# A nanobody against a HicA family toxin from a Synergistaceae bacterium

The surface covered by this nanobody combined a helix face, a neighbouring strand and nearby loops, with exposed aromatic side chains beside an acidic stretch. It belongs to an addiction module toxin of the HicA family from a Synergistaceae bacterium, and the sequence used may be one domain of that protein. Every structure and binding outcome here was predicted from a model of the interface, and none was measured.

Target sequence: MKSSEIIKILESDGWYWVNTVGSHHHFKHPTKPGRRRLHMEKDIRIYPALLSEDGKYVCVRFPDLPGCNTFGEDYADAIASAKDALGGHLLCMEEDNDPIPSPTPVNKLQPEEDEIAVLIDVRMDILREEERKKSVSKNVTIPAWLNKMAMEHKINFSSALQETLRDRLGV

Starting nanobody: DVQLQESGGGLVQAGGSLRLSCAASGSIDSFHIVGWWRQAPGKEREFVARILRSGNIKLADSVKGRFTISIDSAENTLALQMNRLKPEDTAVYYCFAFSGTMYWGQGTQVTVSS

Predicted structure:
């Protein structure tokens, strides 16, 4: 059973994510005592990238992933950018339920004249966790007098909102 | 249609500080790469700093320890804090953003007098 399927089962029974320690995800329930722990397995993806020099920088394309292109100011930077681009592209495909192509073996690539093949790896398990932790912006409306008082007291609206939400959700 | 607008350039004495800002018409957090390049008179444009969507930061060796790059998601801006400025930092500084397409700002002049 995939970890995503287990998470859906927990959420359907009212369990919610609390935090992550290492590879373990902790869940609580509003009315059930205790915690549930889920160990998330490593999910490593490896795709070949083709690197080429273009004047001042190094361009990167993934032959198996059309539209997954990036660059770096040198080869080392291009590899760092390629890892980021690969991870982001695969994460978006997963979220959209798009079929993900299998990687072409390096020995079957057809590089262009100035291209160098490099294997790029990414930890999808880590990327999913990082995406879950991202802050989102919310547009809210509050009474003008309350806004004025909060600003005079130098209240951090984001922190105050998060504290209140955590209290109400029991996290 | 993404537009980038730099601000914060100017004249400063050596050893001084400046903070550059880059406002984006689209969400700055949606770009794969955001950063700064600069071009001194008569020279080619050179890399200064960039942030990847993952938060990974790279600075050019010539500015490490003096410059700091950051994103303010709430203000939707990219910033470059420049400390202990030297005359060789004199250049037009360009904000850039990349997500399949490269977008450049118009540039802001930074002049460091000796």
């Amino acid at each position: 059973m995939k970890s995503s399927e287990i998470i859906k089962i927990l959420e359907s029974d009212g369990w919610y994510w609390v935090n992550t320690v290492g590879s373990h995800h902790h869940f609580k329930h509003p009315t059930k005592p205790g915690r549930r722990r889920l160990h998330m397995e490593k999910d490593i993806r490896i795709y070949p990238a083709l690197l080429s020099e273009d004047g001042k920088y190094v361009c990167v394309r993934f032959p198996d992933l059309p539209g997954c292109n990036t660059f770096g100011e040198d080869y080392a930077d291009a590899i760092a950018s390629a890892k980021d681009a690969l991870g982001g592209h695969l994460l978006c495909m997963e979220e959209d339920n798009d079929p993900i192509p299998s990687p072409t073996p390096v020995n079957k690539l057809q590089p262009e004249e100035d291209e160098i093949a490099v294997l790029i790896d990414v930890r999808m398990d880590i990327l999913r966790e990082e995406e879950r932790k991202k802050s989102v912006s919310k547009n809210v409306t509050i009474p003008a007098w309350l806004n004025k008082m909060a600003m005079e007291h130098k209240i951090n609206f984001s922190s105050a909102l998060q504290e209140t939400l955590r209290d109400r959700l029991g996290v | 249609d993404v537009q980038l607008q730099e601000s914060g350039g100017g004249l400063v004495q050596a050893g001084g500080s400046l903070r550059l800002s880059c406002a984006a018409s689209g969400s700055i957090d949606s770009f794969h790469i955001v950063g700064w390049w600069r071009q001194a008179p008569g020279k080619e444009r050179e890399f200064v700093a960039r942030i990847l969507r993952s938060g990974n930061i790279k600075l050019a060796d010539s500015v490490k320890g003096r410059f700091t790059i950051s994103i303010d998601s709430a203000e939707n801006t990219l910033a470059l804090q420049m400390n202990r400025l030297k005359p060789e930092d004199t250049a037009v500084y360009y904000c850039f953003a990349f997500s399949g397409t490269m977008y450049w700002g118009q540039g802001t002049q930074v002049t460091v007098s000796s």

Numbering runs sequentially along each chain and follows no antibody scheme. Replacements were always in the nanobody, and each variant was built from and compared with the best design so far.

## The CDR2 and CDR3 contacts

The first variant combined L to N at position 52, R to K at 53 and F to Y at 98. In CDR2, L52 had rested on target S81 and D84, while R53 grazed D84 and K134. In CDR3, F98 had covered target N69, T70 and F71. The variant badly underperformed the starting design in silico and could not be placed reliably on the target. Added polarity at two packing positions may have been costly.

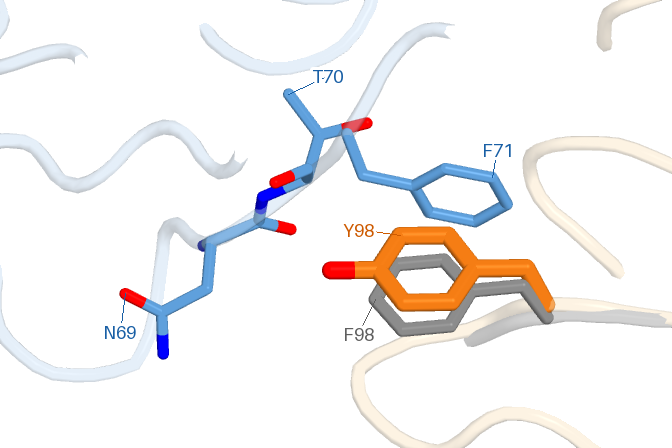
F to Y at position 98 near target N69, T70 and F71, overlaid on the earlier pose, with the old side chain gray, the new one orange and target residues blue. Dashes in these pictures mark polar contacts in a single prediction; only those that persist from model to model count as bonds in the text.

Next came L to I at position 52 with F to Y at both 96 and 98, where both nanobody rings had touched target F71. Conservative as these replacements looked, the variant underperformed by a wide margin in silico. Its binding mode was uncertain, though the new hydroxyls may have lacked room or partners.

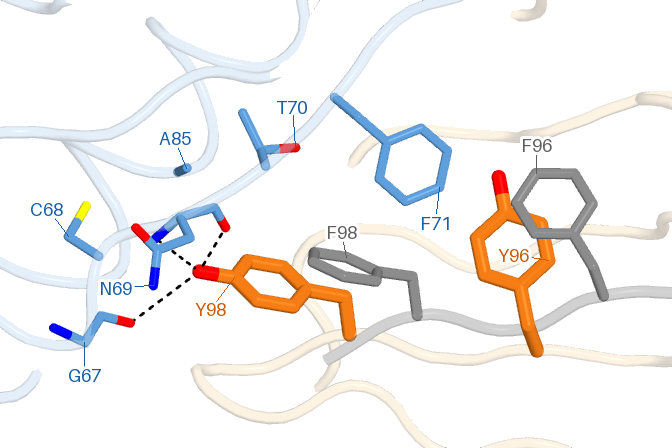
F to Y at positions 96 and 98, with target residues including N69, T70 and F71.

S to D at position 54, K to H at 58 and F to L at 98 were tried together. Nanobody S54 had hydrogen bonded to target D84, and K58 had formed salt bridges with target E73 and D74. The result was severe underperformance in silico, with no dependable pose. Adding a negative charge and removing a positive one probably suited this acidic surface poorly.

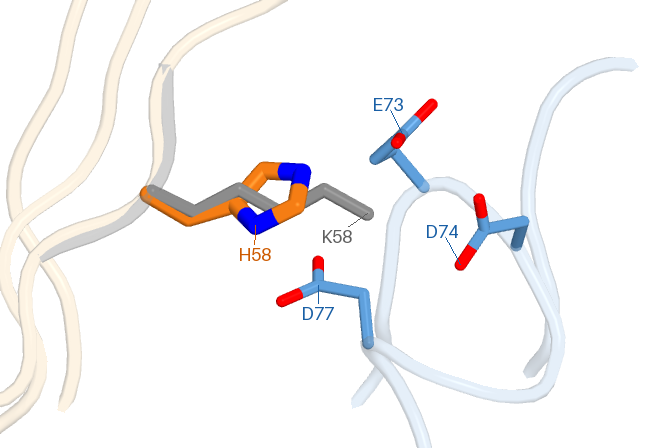
K to H at position 58 beside target E73, D74 and D77, overlaid on the earlier pose.

Another variant joined S to D at position 54 with R to F at 50 and F to I at 96. Nanobody R50 had made a salt bridge with target D77. This combination also underperformed heavily in silico, and its placement was unresolved. Phenylalanine cannot replace a salt bridge, and the aspartate may have repelled target D84.

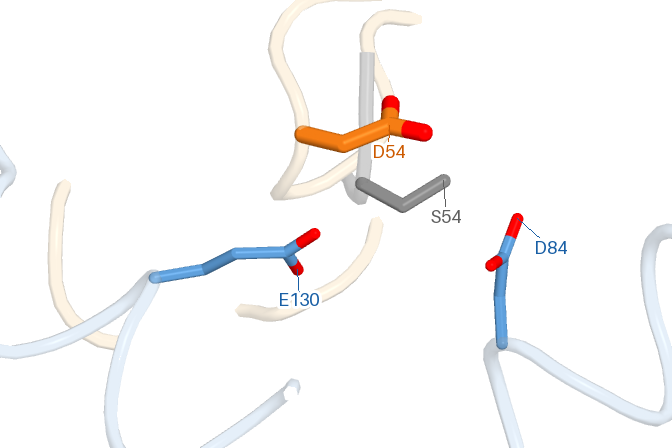
S to D at position 54, shown with target D84 and E130.

S to K at position 54 was accompanied by F to V at 98 and M to W at 102. Like F98, nanobody M102 had leaned on target F71. In silico, the variant underperformed sharply and found no convincing pose. Lysine complements D84 in charge, but it may have been too long here, and the reshaped CDR3 could equally have been responsible.

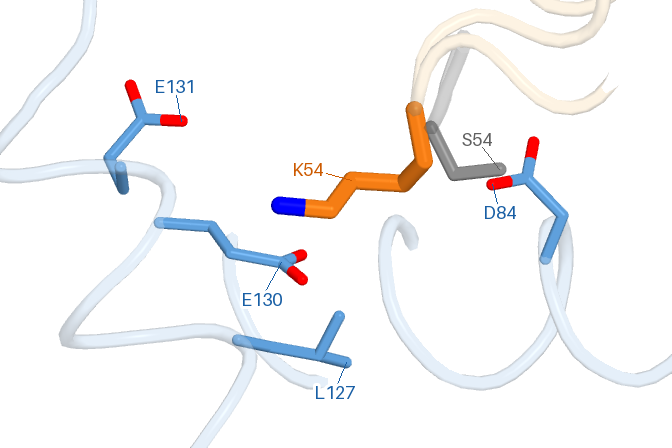
S to K at position 54 near target D84, E130 and E131, overlaid on the earlier pose.

L to P at position 52, K to R at 58 and M to L at 102 altered the contacts with the target's helix, acidic loop and F71, respectively. The variant greatly underperformed in silico, so the starting design stayed in place. No trustworthy pose emerged. Proline restricts the backbone and may have distorted CDR2.

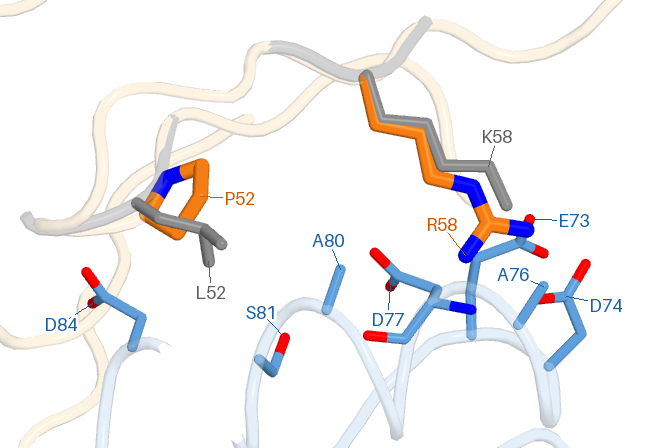
K to R at position 58 and L to P at 52, overlaid on the earlier pose near target E73, D74, D77, S81 and D84.

## CDR1 and the acidic rim

The next variant carried D to S at position 29, I to K at 33 and F to L at 98. In CDR1, D29 had made no lasting contact, and I33 had lain against target F71 alongside F98. It outperformed the starting design in silico and became the best design so far.

Nanobody K33 kept the contact with F71 and added hydrogen bonds to that residue's backbone and to target S81. L98 still covered target T70 and F71, and S29 brushed target K134. Elsewhere, nanobody W37 met F71, F47 bonded through its backbone to target Y57, and R53 paired with target E131, while K58 lost its salt bridges. Lysine's greasy stem and charged tip plausibly suited this mixed site, although no replacement was isolated.

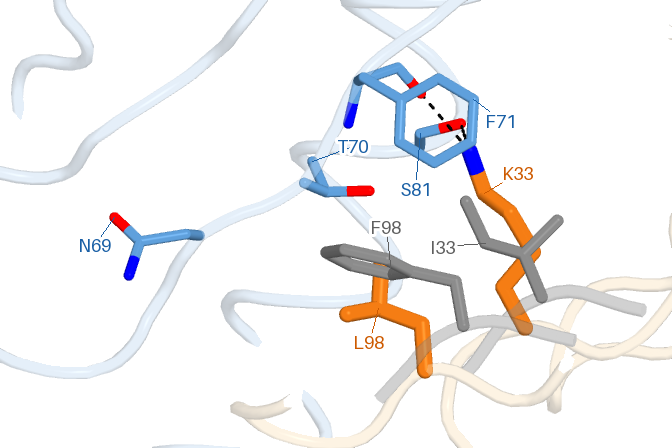
F to L at position 98 and I to K at 33, with target N69, T70, F71 and S81.

On that background came L to N at position 52, K to H at 58 and M to V at 102. The old side chains had touched target D84, the E73 and D77 pair, and F71, respectively. Underperformance in silico was large, and the pose was indeterminate. Shorter or more polar side chains may have weakened several contacts at once.

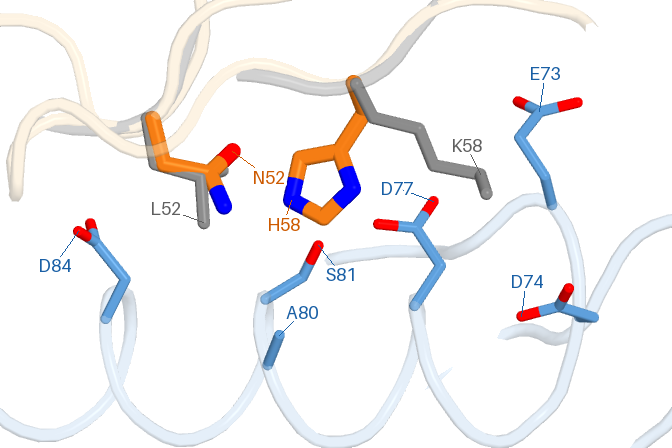
K to H at position 58 and L to N at 52, overlaid on the earlier pose near target E73, D77, S81 and D84.

K to E at position 33, S to P at 54 and K to R at 58 followed. These residues had engaged target F71 and S81, D84, and E73 and D77, respectively. The variant strongly underperformed in silico. Its pose shifted, with nanobody E33 bonding to target T70, P54 only skimming D84, and R58 reaching D77, S81 and D84. Nanobody H32 lost its hold on T70 and S81. The new bonds apparently did not compensate for the displaced ones.

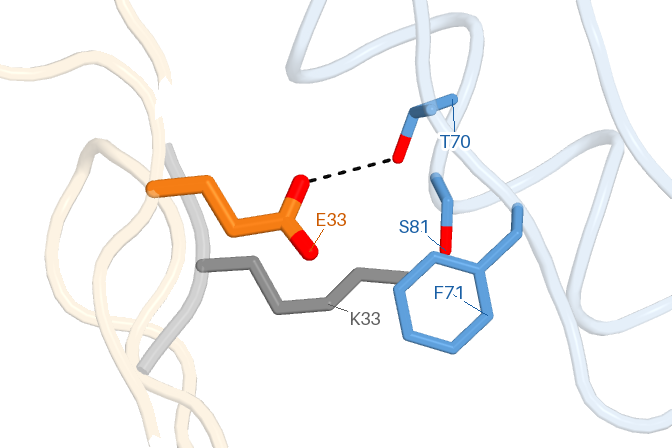
K to E at position 33, shown with target T70, F71 and S81.

## Around target D84 and T70

S to G at position 54 was tested alone. The serine had bonded to target D84 through both its backbone and its side chain. This small replacement made the design underperform drastically in silico. Glycine kept only the backbone bond. Nanobody K58 regained a salt bridge with target D74, and F47 lost its bond to target Y57. The serine hydroxyl was probably important, though glycine may also have loosened the loop.

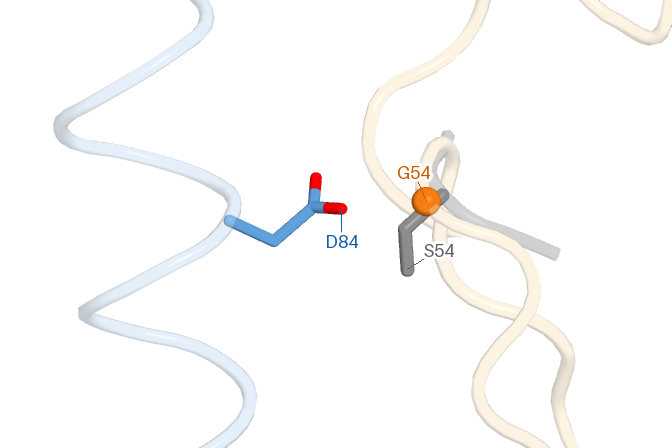
S to G at position 54 beside target D84.

S to Q at position 29, K to T at 33 and R to N at 53 came next. Nanobody S29 had been near target K134, K33 had bonded to target F71 and S81, and R53 to target D84 and E131. The variant underperformed markedly in silico and could not be positioned with confidence. Losing both positive charges likely reduced attraction to the acidic surface.

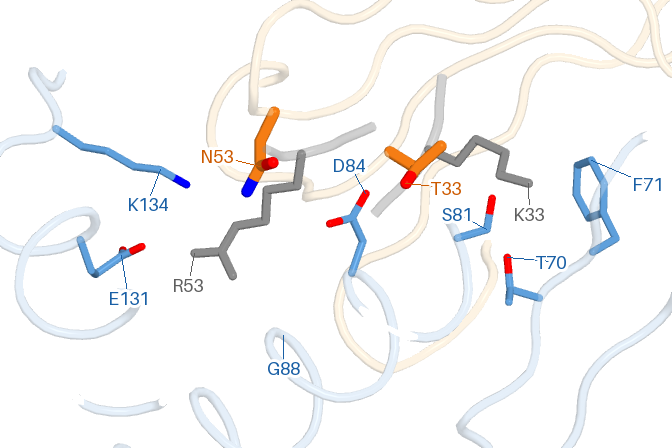
R to N at position 53 and K to T at 33, with target residues including F71, S81, D84 and E131.

K to Y at position 33 was combined with L to R at 98 and G to R at 100. Nanobody K33 and L98 had both met target F71, while G100 lay lightly against target G67. It underperformed by a long way in silico, without a reliable pose. Bulky charged side chains in CDR3 may have crowded the strand, and tyrosine could not reproduce lysine's charged tip.

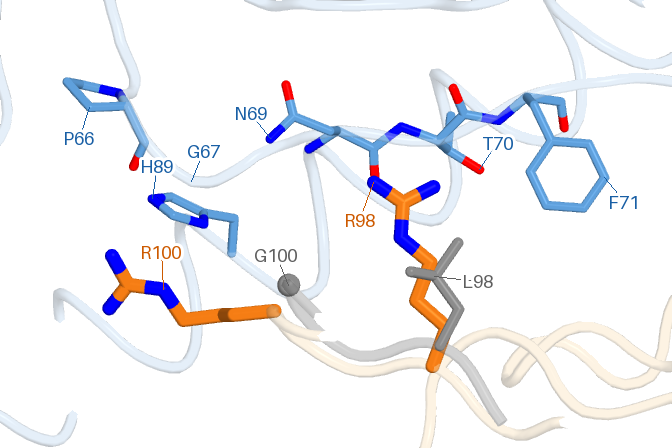
L to R at position 98 and G to R at 100, overlaid on the earlier pose near target G67, N69, T70 and F71.

R to L at position 50, L to F at 52 and L to F at 98 affected contacts with target D77, D84, and T70 and F71, respectively. Here too the variant underperformed heavily in silico, and its orientation was unclear. The starting design had accommodated F98, so the missing salt bridge or extra bulk at 52 seemed likelier causes.

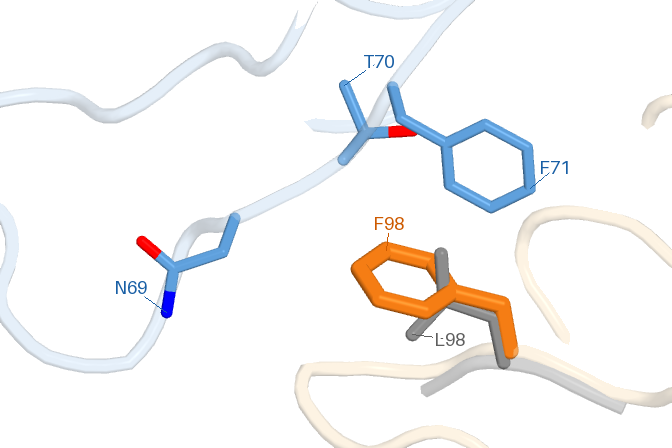
L to F at position 98 beside target N69, T70 and F71, overlaid on the earlier pose.

## CDR1 and the CDR3 turn

F to L at position 31 replaced a CDR1 residue with no persistent target contact. The variant outperformed the best design so far in silico and took its place. Leucine made no steady contact either. Nanobody K33 stopped packing against target F71 but kept its hydrogen bonds, and F47 lost its bond to target Y57. The contacts did not explain the gain, which may have come from loop shape.

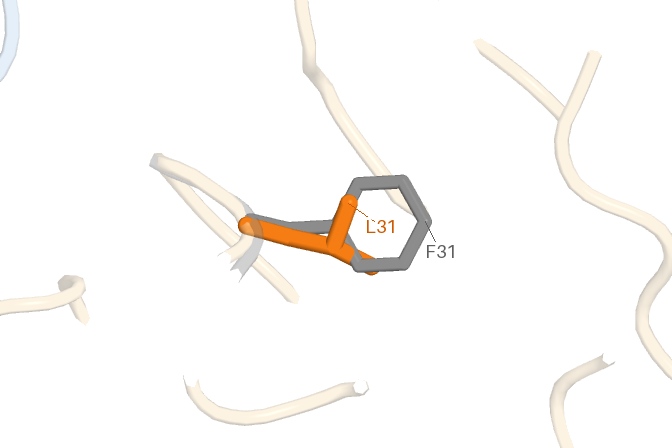
F to L at position 31, with no target residue close enough to draw.

H to Y at position 32 was tried with L to Q at 52 and S to G at 54. Nanobody H32 had nestled among target T70, S81, D84 and A85, hydrogen bonding to T70 and D84, while L52 and S54 also met D84. The variant underperformed severely in silico and gave no credible pose. Glycine at 54 had already been costly alone, so the effect of the larger ring at 32 remained unknown.

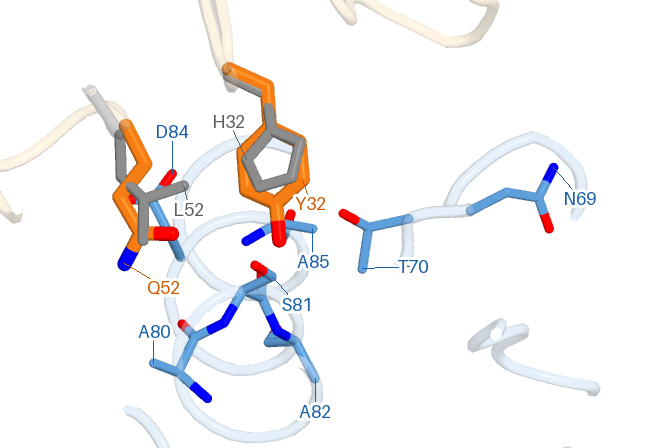
H to Y at position 32 and L to Q at 52, overlaid on the earlier pose near target T70, S81, D84 and A85.

L to I at position 98 changed only the branching of a side chain resting on target T70 and F71. It underperformed in silico, clearly though not drastically. Isoleucine touched the same residues, and contacts with target Y57, E73 and S81 even returned elsewhere. The contacts left this result unexplained, but branching nearer the backbone may have fitted less well.

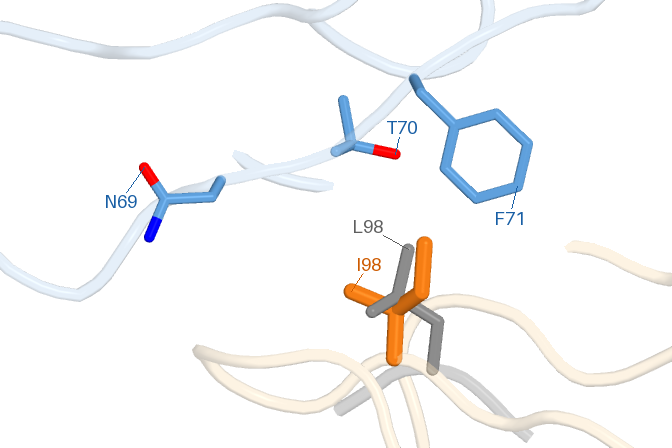
L to I at position 98, with target N69, T70 and F71.

H to N at position 32, K to M at 33 and G to Q at 100 were made together. Nanobody H32 and K33 had supplied hydrogen bonds to target T70, D84, F71 and S81, while G100 grazed target G67 and N69. In silico, this variant greatly underperformed. N32 made only glancing contacts, M33 lay on F71 without hydrogen bonding, and Q100 stayed peripheral. Losing CDR1's polar bonds probably outweighed gains at target Y57 and E73.

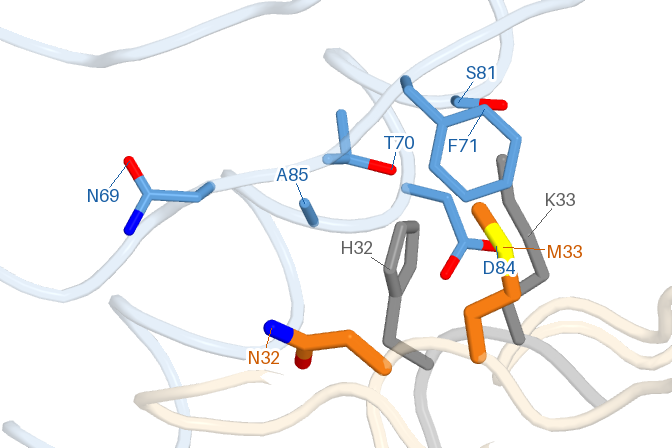
H to N at position 32 and K to M at 33, with target residues including T70, F71, S81 and D84.

K to R at position 58 was combined with G to S at 100 and T to G at 101. Nanobody K58 had lain along target E73 and D77, G100 had skimmed target G67 and N69, and T101 had no steady contact. The variant outperformed the best design so far in silico and was kept.

Nanobody R58 formed a salt bridge with target D74 while still touching D77, and neither CDR3 replacement held a contact. Nanobody R53 switched its salt bridge from target E131 to D84, and L52 regained target S81. Arginine's broad charged group may have helped, as may an altered CDR3 turn. R58 had also appeared in poorly performing variants, so it was not sufficient by itself.

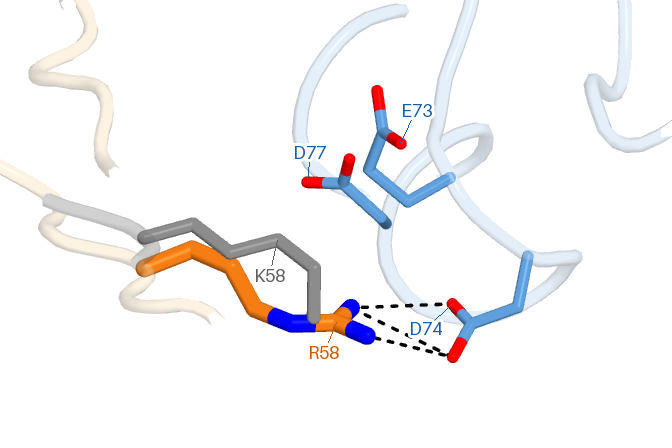
K to R at position 58 beside target E73, D74 and D77.

## The complete interface

That last variant was the best overall. It far outperformed the starting design in silico and had a confidently predicted interface. It carried S29, L31, K33, R58, L98, S100 and G101 from the accepted variants.

Final nanobody: DVQLQESGGGLVQAGGSLRLSCAASGSISSLHKVGWWRQAPGKEREFVARILRSGNIRLADSVKGRFTISIDSAENTLALQMNRLKPEDTAVYYCFALSSGMYWGQGTQVTVSS

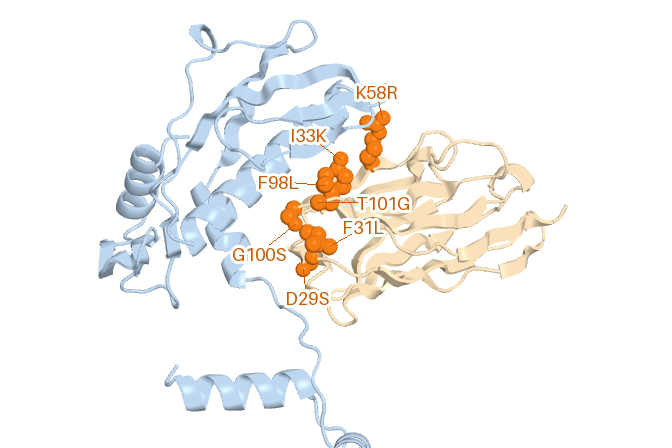
The final complex, with the target pale blue, the nanobody pale orange and side chains that differ from the start as orange spheres.

The predictions favored a binder that covers target F71 with nonpolar side chains and surrounds the nearby acids with hydrogen bond donors and positive charge. Nanobody W37, F96 and L98 supplied the cover, with leucine preferred to isoleucine at 98. H32 linked target T70 to D84, and K33 linked the F71 backbone to S81. In CDR2, R50, R53 and R58 paired with target D77, D84 and D74, respectively, while L52 rested on the helix and the small hydroxyl side chain of S54 bonded to D84.

The predictions disfavored removing that hydroxyl and, on the weaker evidence of combined replacements, adding acids at 33 or 54, putting proline in CDR2, dropping its positive charges, or placing polar bulk against F71. They also favored leucine over phenylalanine at 31, so residues outside the contact surface deserve attention as well.